The starting design is a 73-residue minibinder that lies against a transcriptional repressor from Sphingobacterium, making its contacts through helices 2, 3 and 4. Every structure and outcome here is computed, and none has been measured.

Target sequence: MKKNEADPKQKSIGEASQEALTSQVYEKLINHNFIVNKQRKIVIEGLISQEERTTAEQLWLKIYKTKKISITTVYNTLNILCRNGIAYKFYDEINQAFYMIDQTFFL

Starting binder: SKEEKEIEKKIEEKLALLKELIEKFKKGKNKKKIMKEFDKVFREAMRYGEAAAEILEKNGIFDEFDEMEAELD

Computed backbone of the complex, before any changes:
Amino acid sequence: MKKNEADPKQKSIGEASQEALTSQVYEKLINHNFIVNKQRKIVIEGLISQEERTTAEQLWLKIYKTKKISITTVYNTLNILCRNGIAYKFYDEINQAFYMIDQTFFL
Amino acid sequence: SKEEKEIEKKIEEKLALLKELIEKFKKGKNKKKIMKEFDKVFREAMRYGEAAAEILEKNGIFDEFDEMEAELD
């Protein structure tokens, strides 16, 4: 990731908006019969608070500073979010996988 | 291709290890230690990218992990 623009979205989600988006994510997952347990909530909240794209390992390390969570949970939750159109996965020029909340989800 | 088959073989090796760890978890000894080893092997498998995720999902690995995680909560 050499030059990324100053991301125009880096502060697009305030705390109140994060709460609303988080609730929408939980509702969508529950409506598709996914269990939204405590550990999945931790990953979802972590991803939503990101201002930049993240690898699964980067997100896991960030969360792990304050909450013990398995890296498998992080991968599984990210996969679930992508399959439900809440997040998307993409690759950079060195084929490293990144995840980010799909901007169209909260429009 | 030969490269694709080699990658699939590596993923299948990781899958076998994950299945073994699931069976050990069901036997009830050292569940937290088994989960740590599961995470390590899972992480190694996922380094092969989407091919690994697809194979693990087809084989119910994510479903089994959900069950194991719920039991430990």

At the center, the binder's Phe42, Met46, Phe62 and Phe65 cover a target helix bearing Thr72, Thr73, Tyr75 and Asn76. Binder Asp39, Asp66 and Glu69 hydrogen-bond to the same helix. Around this patch, salt bridges join binder Arg43, Glu50, Glu57 and Asp66 to target Glu57, Lys89, Arg83 and Arg40, respectively. Each round mutates the working design, the best one so far.

## Round 1: positions 69 and 73

Would Glu69→Arg/Asp73→Glu help or hurt the predicted interaction? It would hurt badly, leaving no reliable pose. In the starting binder, Glu69 on helix 4 hydrogen-bonds to target Thr73 and rests against Gln39, which binder Asp73 only grazes. Reversing a charge near target Arg40 is a plausible problem, though the two mutations cannot be separated.

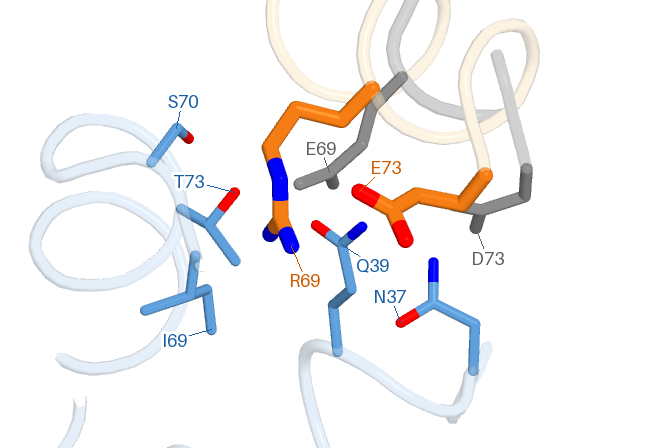
Glu69→Arg/Asp73→Glu laid onto the earlier pose near target Gln39 and Thr73, with old side chains gray, new ones orange and target residues blue. Here and below, any dashes link polar atoms that lie close in one sampled model; the text follows the consensus of the predictions, so the two can differ.

## Round 2: position 53

Would the Ala53→Leu variant outcompete the working design? Yes, by a wide predicted margin. Alanine on helix 3 makes no lasting contact, while leucine just reaches target Tyr75, Lys89 and Tyr99. Those light contacts seem modest for such a gain, but leucine may fill a gap beside the aromatic rings. Leu53 is carried forward.

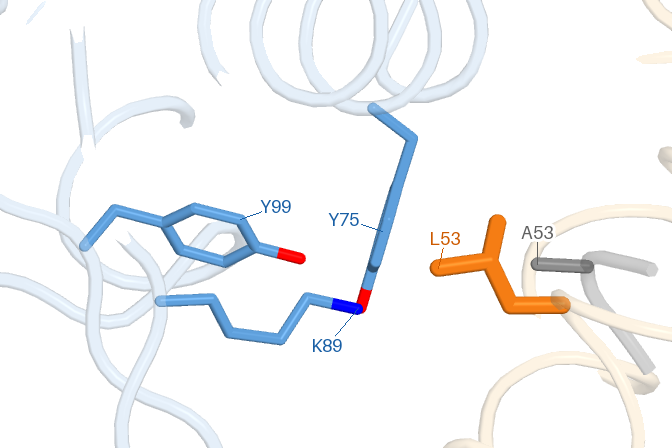
Ala53→Leu with target Tyr75, Lys89 and Tyr99.

## Round 3: positions 39 and 57

Is Asp39→Glu/Glu57→Asp predicted to be beneficial, detrimental or neutral? Strongly detrimental. Binder Asp39, on helix 2, hydrogen-bonds to both the backbone and side chain of target Thr72, whereas the longer glutamate bonds to Ser70 instead. Shortening binder Glu57 preserves its salt bridge with target Arg83 but loses a hydrogen bond to Asn79. Both charges are unchanged, so reach probably matters at one or both sites.

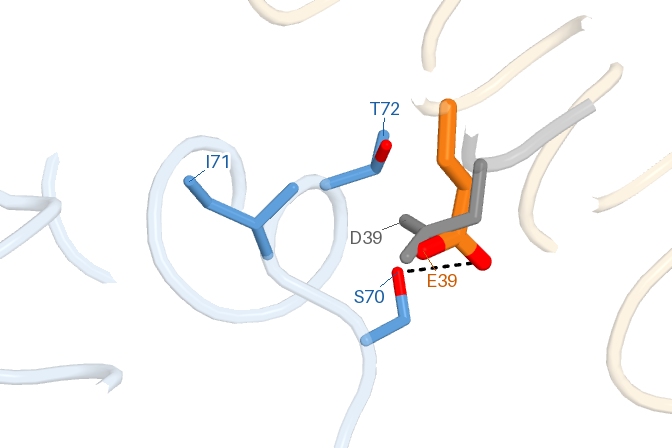
Asp39→Glu with target Ser70, Ile71 and Thr72.

## Round 4: position 53

Does Leu53→Trp hurt modelled binding? Yes, it does. Tryptophan lies against target Tyr75 and Asn79, giving up leucine's light contacts with Lys89 and Tyr99. With alanine and tryptophan both behind leucine, the site seems to suit a medium-sized hydrophobic side chain. Leu53 stays.

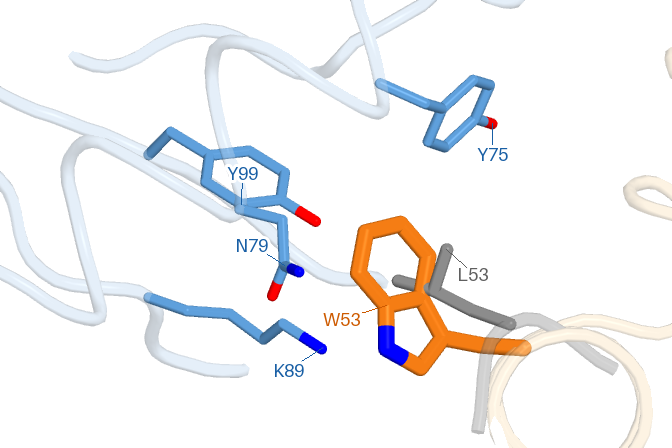
Leu53→Trp with target Tyr75, Asn79, Lys89 and Tyr99.

## Round 5: position 46

Would Met46→Phe help or hurt? It is predicted to hurt a great deal. Both side chains sit against target Tyr75 from helix 2, so the contacts do not explain the loss. Perhaps flexible methionine fits a space that a rigid ring cannot.

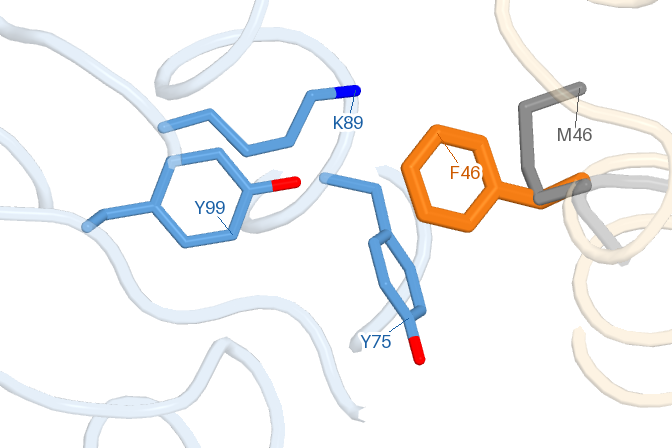
Met46→Phe near target Tyr75, Lys89 and Tyr99, with the old binder laid onto the new pose.

## Round 6: positions 46 and 62

Would Met46→Leu/Phe62→Ser beat the working design? No, it is expected to lose heavily, and it finds no convincing pose. Binder Met46 meets target Tyr75, while Phe62 on helix 4 covers Thr72, Tyr75 and Asn76. Branched leucine changes the shape of one contact and serine removes most of the other's surface. Either could be responsible.

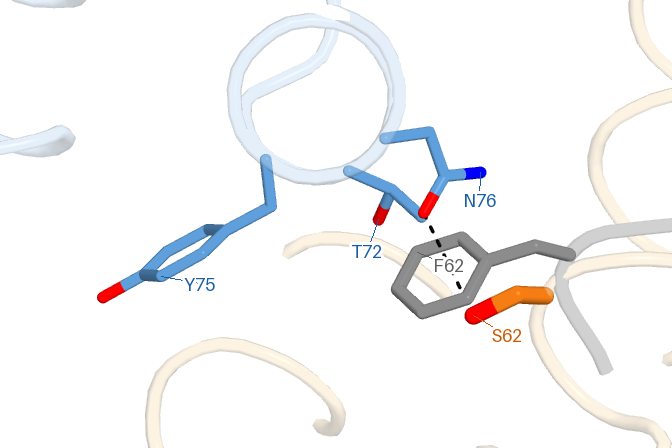
Phe62→Ser with target Thr72, Tyr75 and Asn76.

## Round 7: position 46

Is Met46→Arg beneficial, detrimental or neutral? Very detrimental, by the prediction. Arginine keeps the contact with target Tyr75 and adds a hydrogen bond to it, while binder Phe62 picks up target Asn79. These gains do not account for the result. Since phenylalanine also fared poorly, the site may need methionine's combination of a slim shape and no charge.

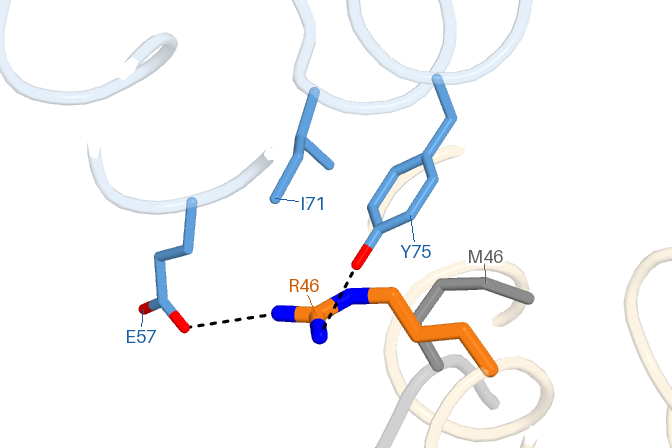
Met46→Arg with target Glu57, Ile71 and Tyr75.

## Round 8: positions 57 and 65

Does Glu57→Arg/Phe65→Tyr weaken predicted binding? Yes, severely. Arginine at binder position 57 still hydrogen-bonds to target Asn79, but the salt bridge with Arg83 is gone, and like charges may now repel. On helix 4, Tyr65 keeps phenylalanine's contact with target Thr72, loses Thr73 and hydrogen-bonds to Ser70. Each mutation gives something up, so neither can be singled out.

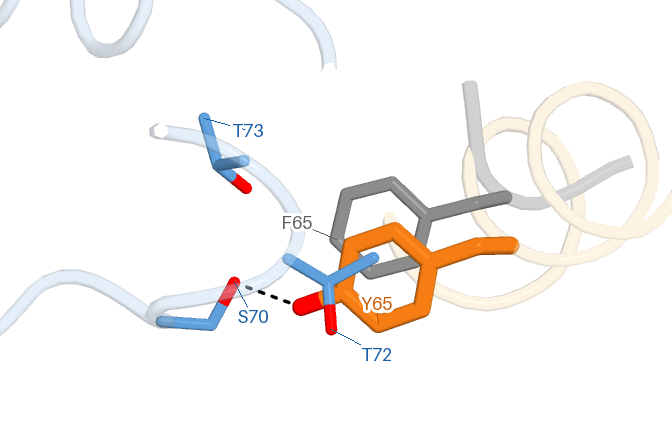
Phe65→Tyr with target Ser70, Thr72 and Thr73.

## Round 9: position 43

Would Arg43→His help or hurt the modelled interaction? It would help. Arginine on helix 2 forms a salt bridge with target Glu57 and leans on Ile71. Histidine gives up the bridge, keeps Ile71 and adds target Trp60. A compact ring against these hydrophobic residues may be worth more than the charge pair. His43 joins the working design.

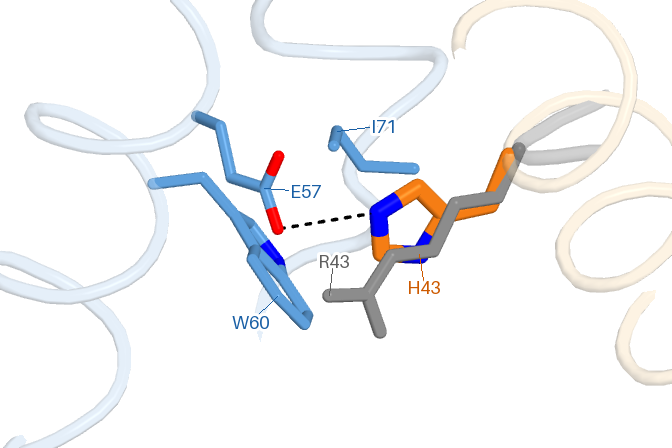
Arg43→His with target Glu57, Trp60 and Ile71.

## Round 10: positions 38 and 42

Would Phe38→Leu/Phe42→Tyr outcompete the working design? No, it is predicted to fall far behind, with no dependable pose. On helix 2, Phe38 only brushes target Thr72, while Phe42 sits against Thr72 and Tyr75. A hydroxyl may be hard to accommodate in that central spot, but shrinking binder residue 38 could also disturb the packing.

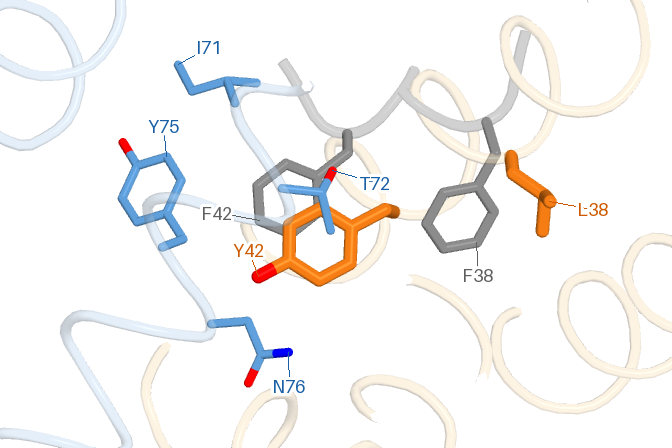
Phe38→Leu/Phe42→Tyr with target Ile71, Thr72, Tyr75 and Asn76.

## Round 11: positions 65 and 69

Should we expect Phe65→Leu/Glu69→Tyr to be beneficial, detrimental or neutral? Sharply detrimental. Binder Leu65 keeps target Thr72 but trades Thr73 for Asn76. Tyr69 hydrogen-bonds to target Thr73, as glutamate did, and also to Ser70. Elsewhere, binder Asp39 loses a bond to the backbone of target Ile71, His43 loses target Trp60, and binder Glu57 loses target Asn79. The new local bonds may come at the price of a poorer overall fit.

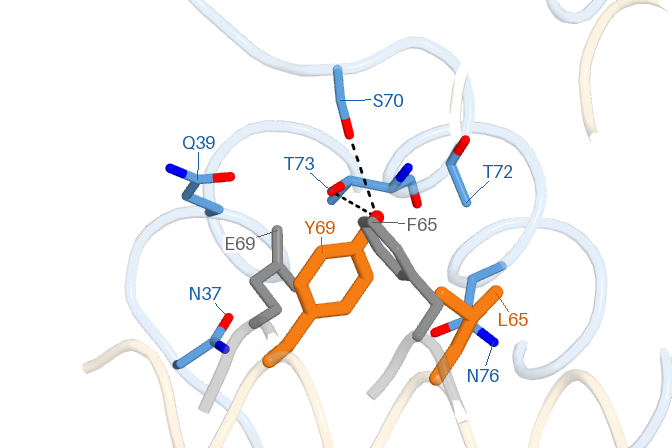
Phe65→Leu/Glu69→Tyr with target Ser70, Thr72, Thr73 and Asn76.

## Round 12: positions 50 and 62

Does Glu50→Leu/Phe62→Thr hurt computed binding? Yes, greatly. Leucine on helix 3 keeps glutamate's contact with target Tyr91 but cannot make its salt bridge with Lys89. Binder Thr62 holds on to target Asn76 but loses Tyr75, and a new bridge from binder Asp63 to target Arg83 does not make up the difference. Both variants lacking Phe62 fare poorly, suggesting that its ring matters, although each carries a second mutation.

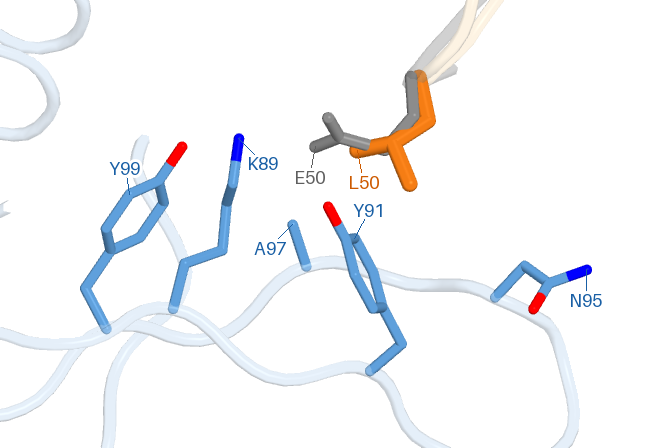
Glu50→Leu with target Lys89, Tyr91 and Asn95.

## Round 13: positions 50 and 56

Would Glu50→Pro/Leu56→Val help or hurt? The prediction is that it helps. Proline leaves target Lys89 and Tyr91 and settles against Asn95, while neither side chain at binder position 56 has a lasting target contact. Binder Glu57 takes over the bridge to Lys89, dropping its bond to Asn79. Binder Arg47 also pairs with target Glu57, and Phe38 rests on target Thr72.

Proline is often tolerated at the start of a helix and may steady helix 3, but the credit belongs to the pair. The Glu50 salt bridge appears to be dispensable. Both mutations are carried forward.

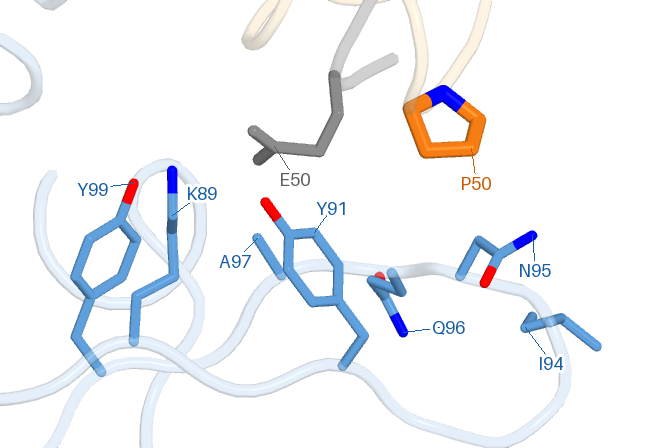
Glu50→Pro with target Lys89, Tyr91 and Asn95.

## Round 14: position 39

Would the Asp39→Pro variant outcompete the working design? No, it is expected to lose by a long way. Aspartate hydrogen-bonds to the target backbone at Ile71 and Thr72 and to the Thr72 side chain, a typical way to cap the start of a helix. Proline only skims these residues and may also distort binder helix 2. The binder's His43 contact with target Trp60 and its bridges to target Lys89 and Arg83 disappear too.

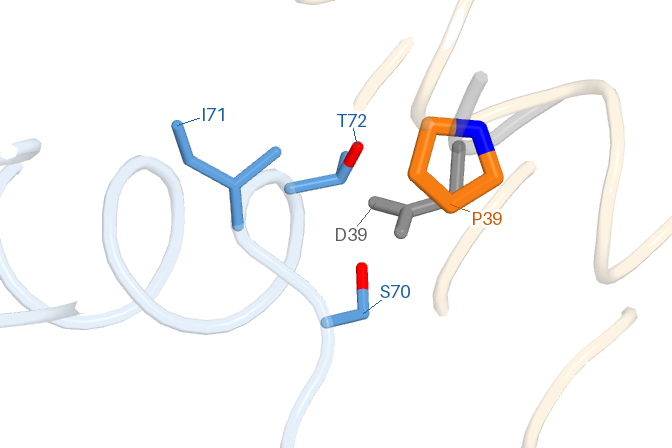
Asp39→Pro with target Ser70, Ile71 and Thr72.

## Round 15: positions 5 and 70

Is Lys5→Arg/Ala70→Glu beneficial, detrimental or neutral? About neutral in the prediction. Binder position 5, on helix 1, has no lasting target contact either way. On helix 4, Glu70 firms up alanine's faint contact with target Ile35 and forms a salt bridge with Arg40. That arginine already pairs with binder acids, so another may add little. Neither mutation is kept.

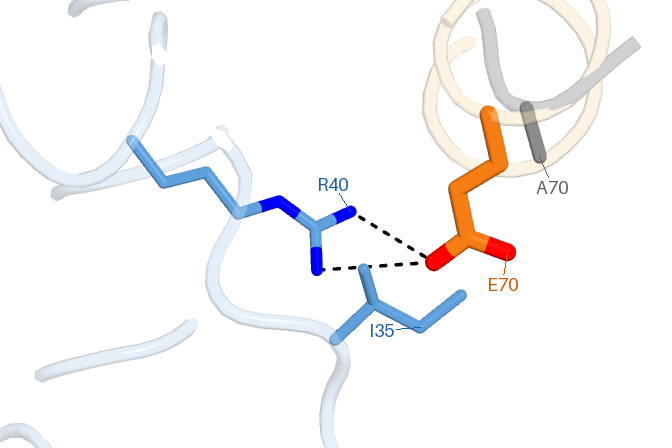
Ala70→Glu with target Ile35 and Arg40.

## Round 16: position 69

Does Glu69→Gln hurt predicted binding? Yes, it does. In the working design, glutamate pairs with target Arg40 and hydrogen-bonds to Thr73. Glutamine makes neither interaction and only grazes Asn37, Gln39 and Thr73. The bridge from binder Arg47 to target Glu57 is also lost. Because the side chains are nearly the same size, this points to the negative charge, consistent with the arginine and tyrosine variants.

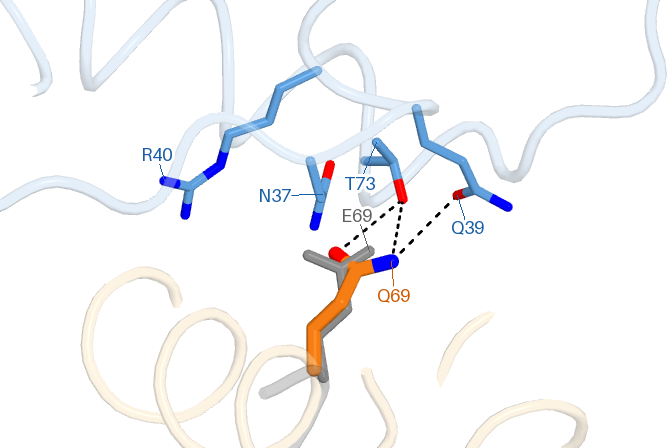
Glu69→Gln with target Asn37, Gln39, Arg40 and Thr73.

## Round 17: position 32

Would Lys32→Glu help or hurt? Neither, really, as predicted binding is essentially unchanged. Neither side chain at this helix 2 position makes a lasting target contact, which probably explains why a charge reversal matters so little. Lys32 stays.

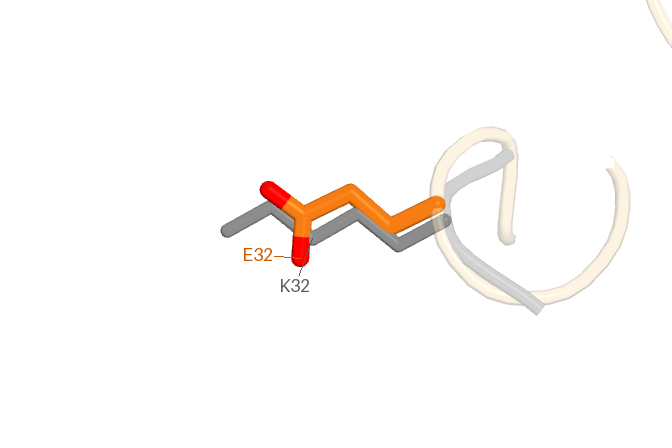
Lys32→Glu, with no target residue close enough to be drawn.

## What this target wants

The best design comes from round 13 and carries Arg43→His/Glu50→Pro/Ala53→Leu/Leu56→Val. It is predicted to bind far better than the start, with a confidently modelled interface.

Final binder: SKEEKEIEKKIEEKLALLKELIEKFKKGKNKKKIMKEFDKVFHEAMRYGPAALEIVEKNGIFDEFDEMEAELD

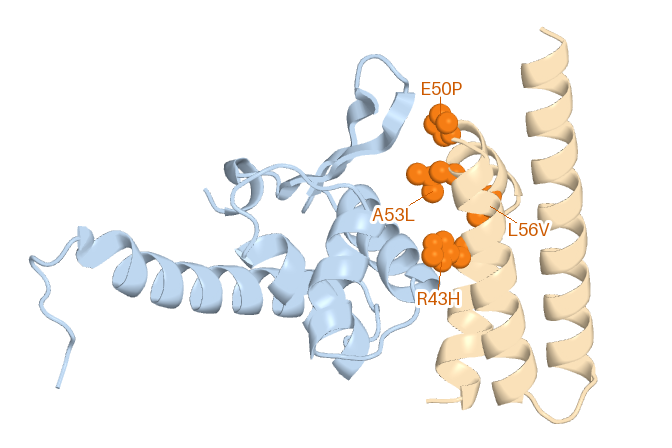
The final complex, with the target pale blue, the binder pale orange and the side chains that differ from the start as orange spheres.

The predictions favor a hydrophobic center over the target helix from Thr72 to Asn76. Binder Met46 and a medium-sized Leu53 suit target Tyr75. Phe42, Phe62 and Phe65 also seem worth keeping, although they were changed only in double mutants. Binder position 43 prefers histidine, which lies against target Trp60 and Ile71 and, in the final model, hydrogen-bonds to target Glu57. Pro50 and Val56 are favored as a pair.

Around that center, the predictions favor well-placed acids on the binder: Asp39 at the target's Ile71–Thr72 backbone, and Glu69 by target Arg40 and Thr73. In the final model, binder Glu57, Asp63 and Asp66 also pair with target Lys89, Arg83 and Arg40, respectively, and binder Arg47 pairs with target Glu57.

The predictions argue against tryptophan at binder position 53, phenylalanine or arginine at 46, proline at 39 and removal of the charge at 69. An added hydrogen bond or salt bridge is no guarantee of better predicted binding, and the fit at the center seems to count for more.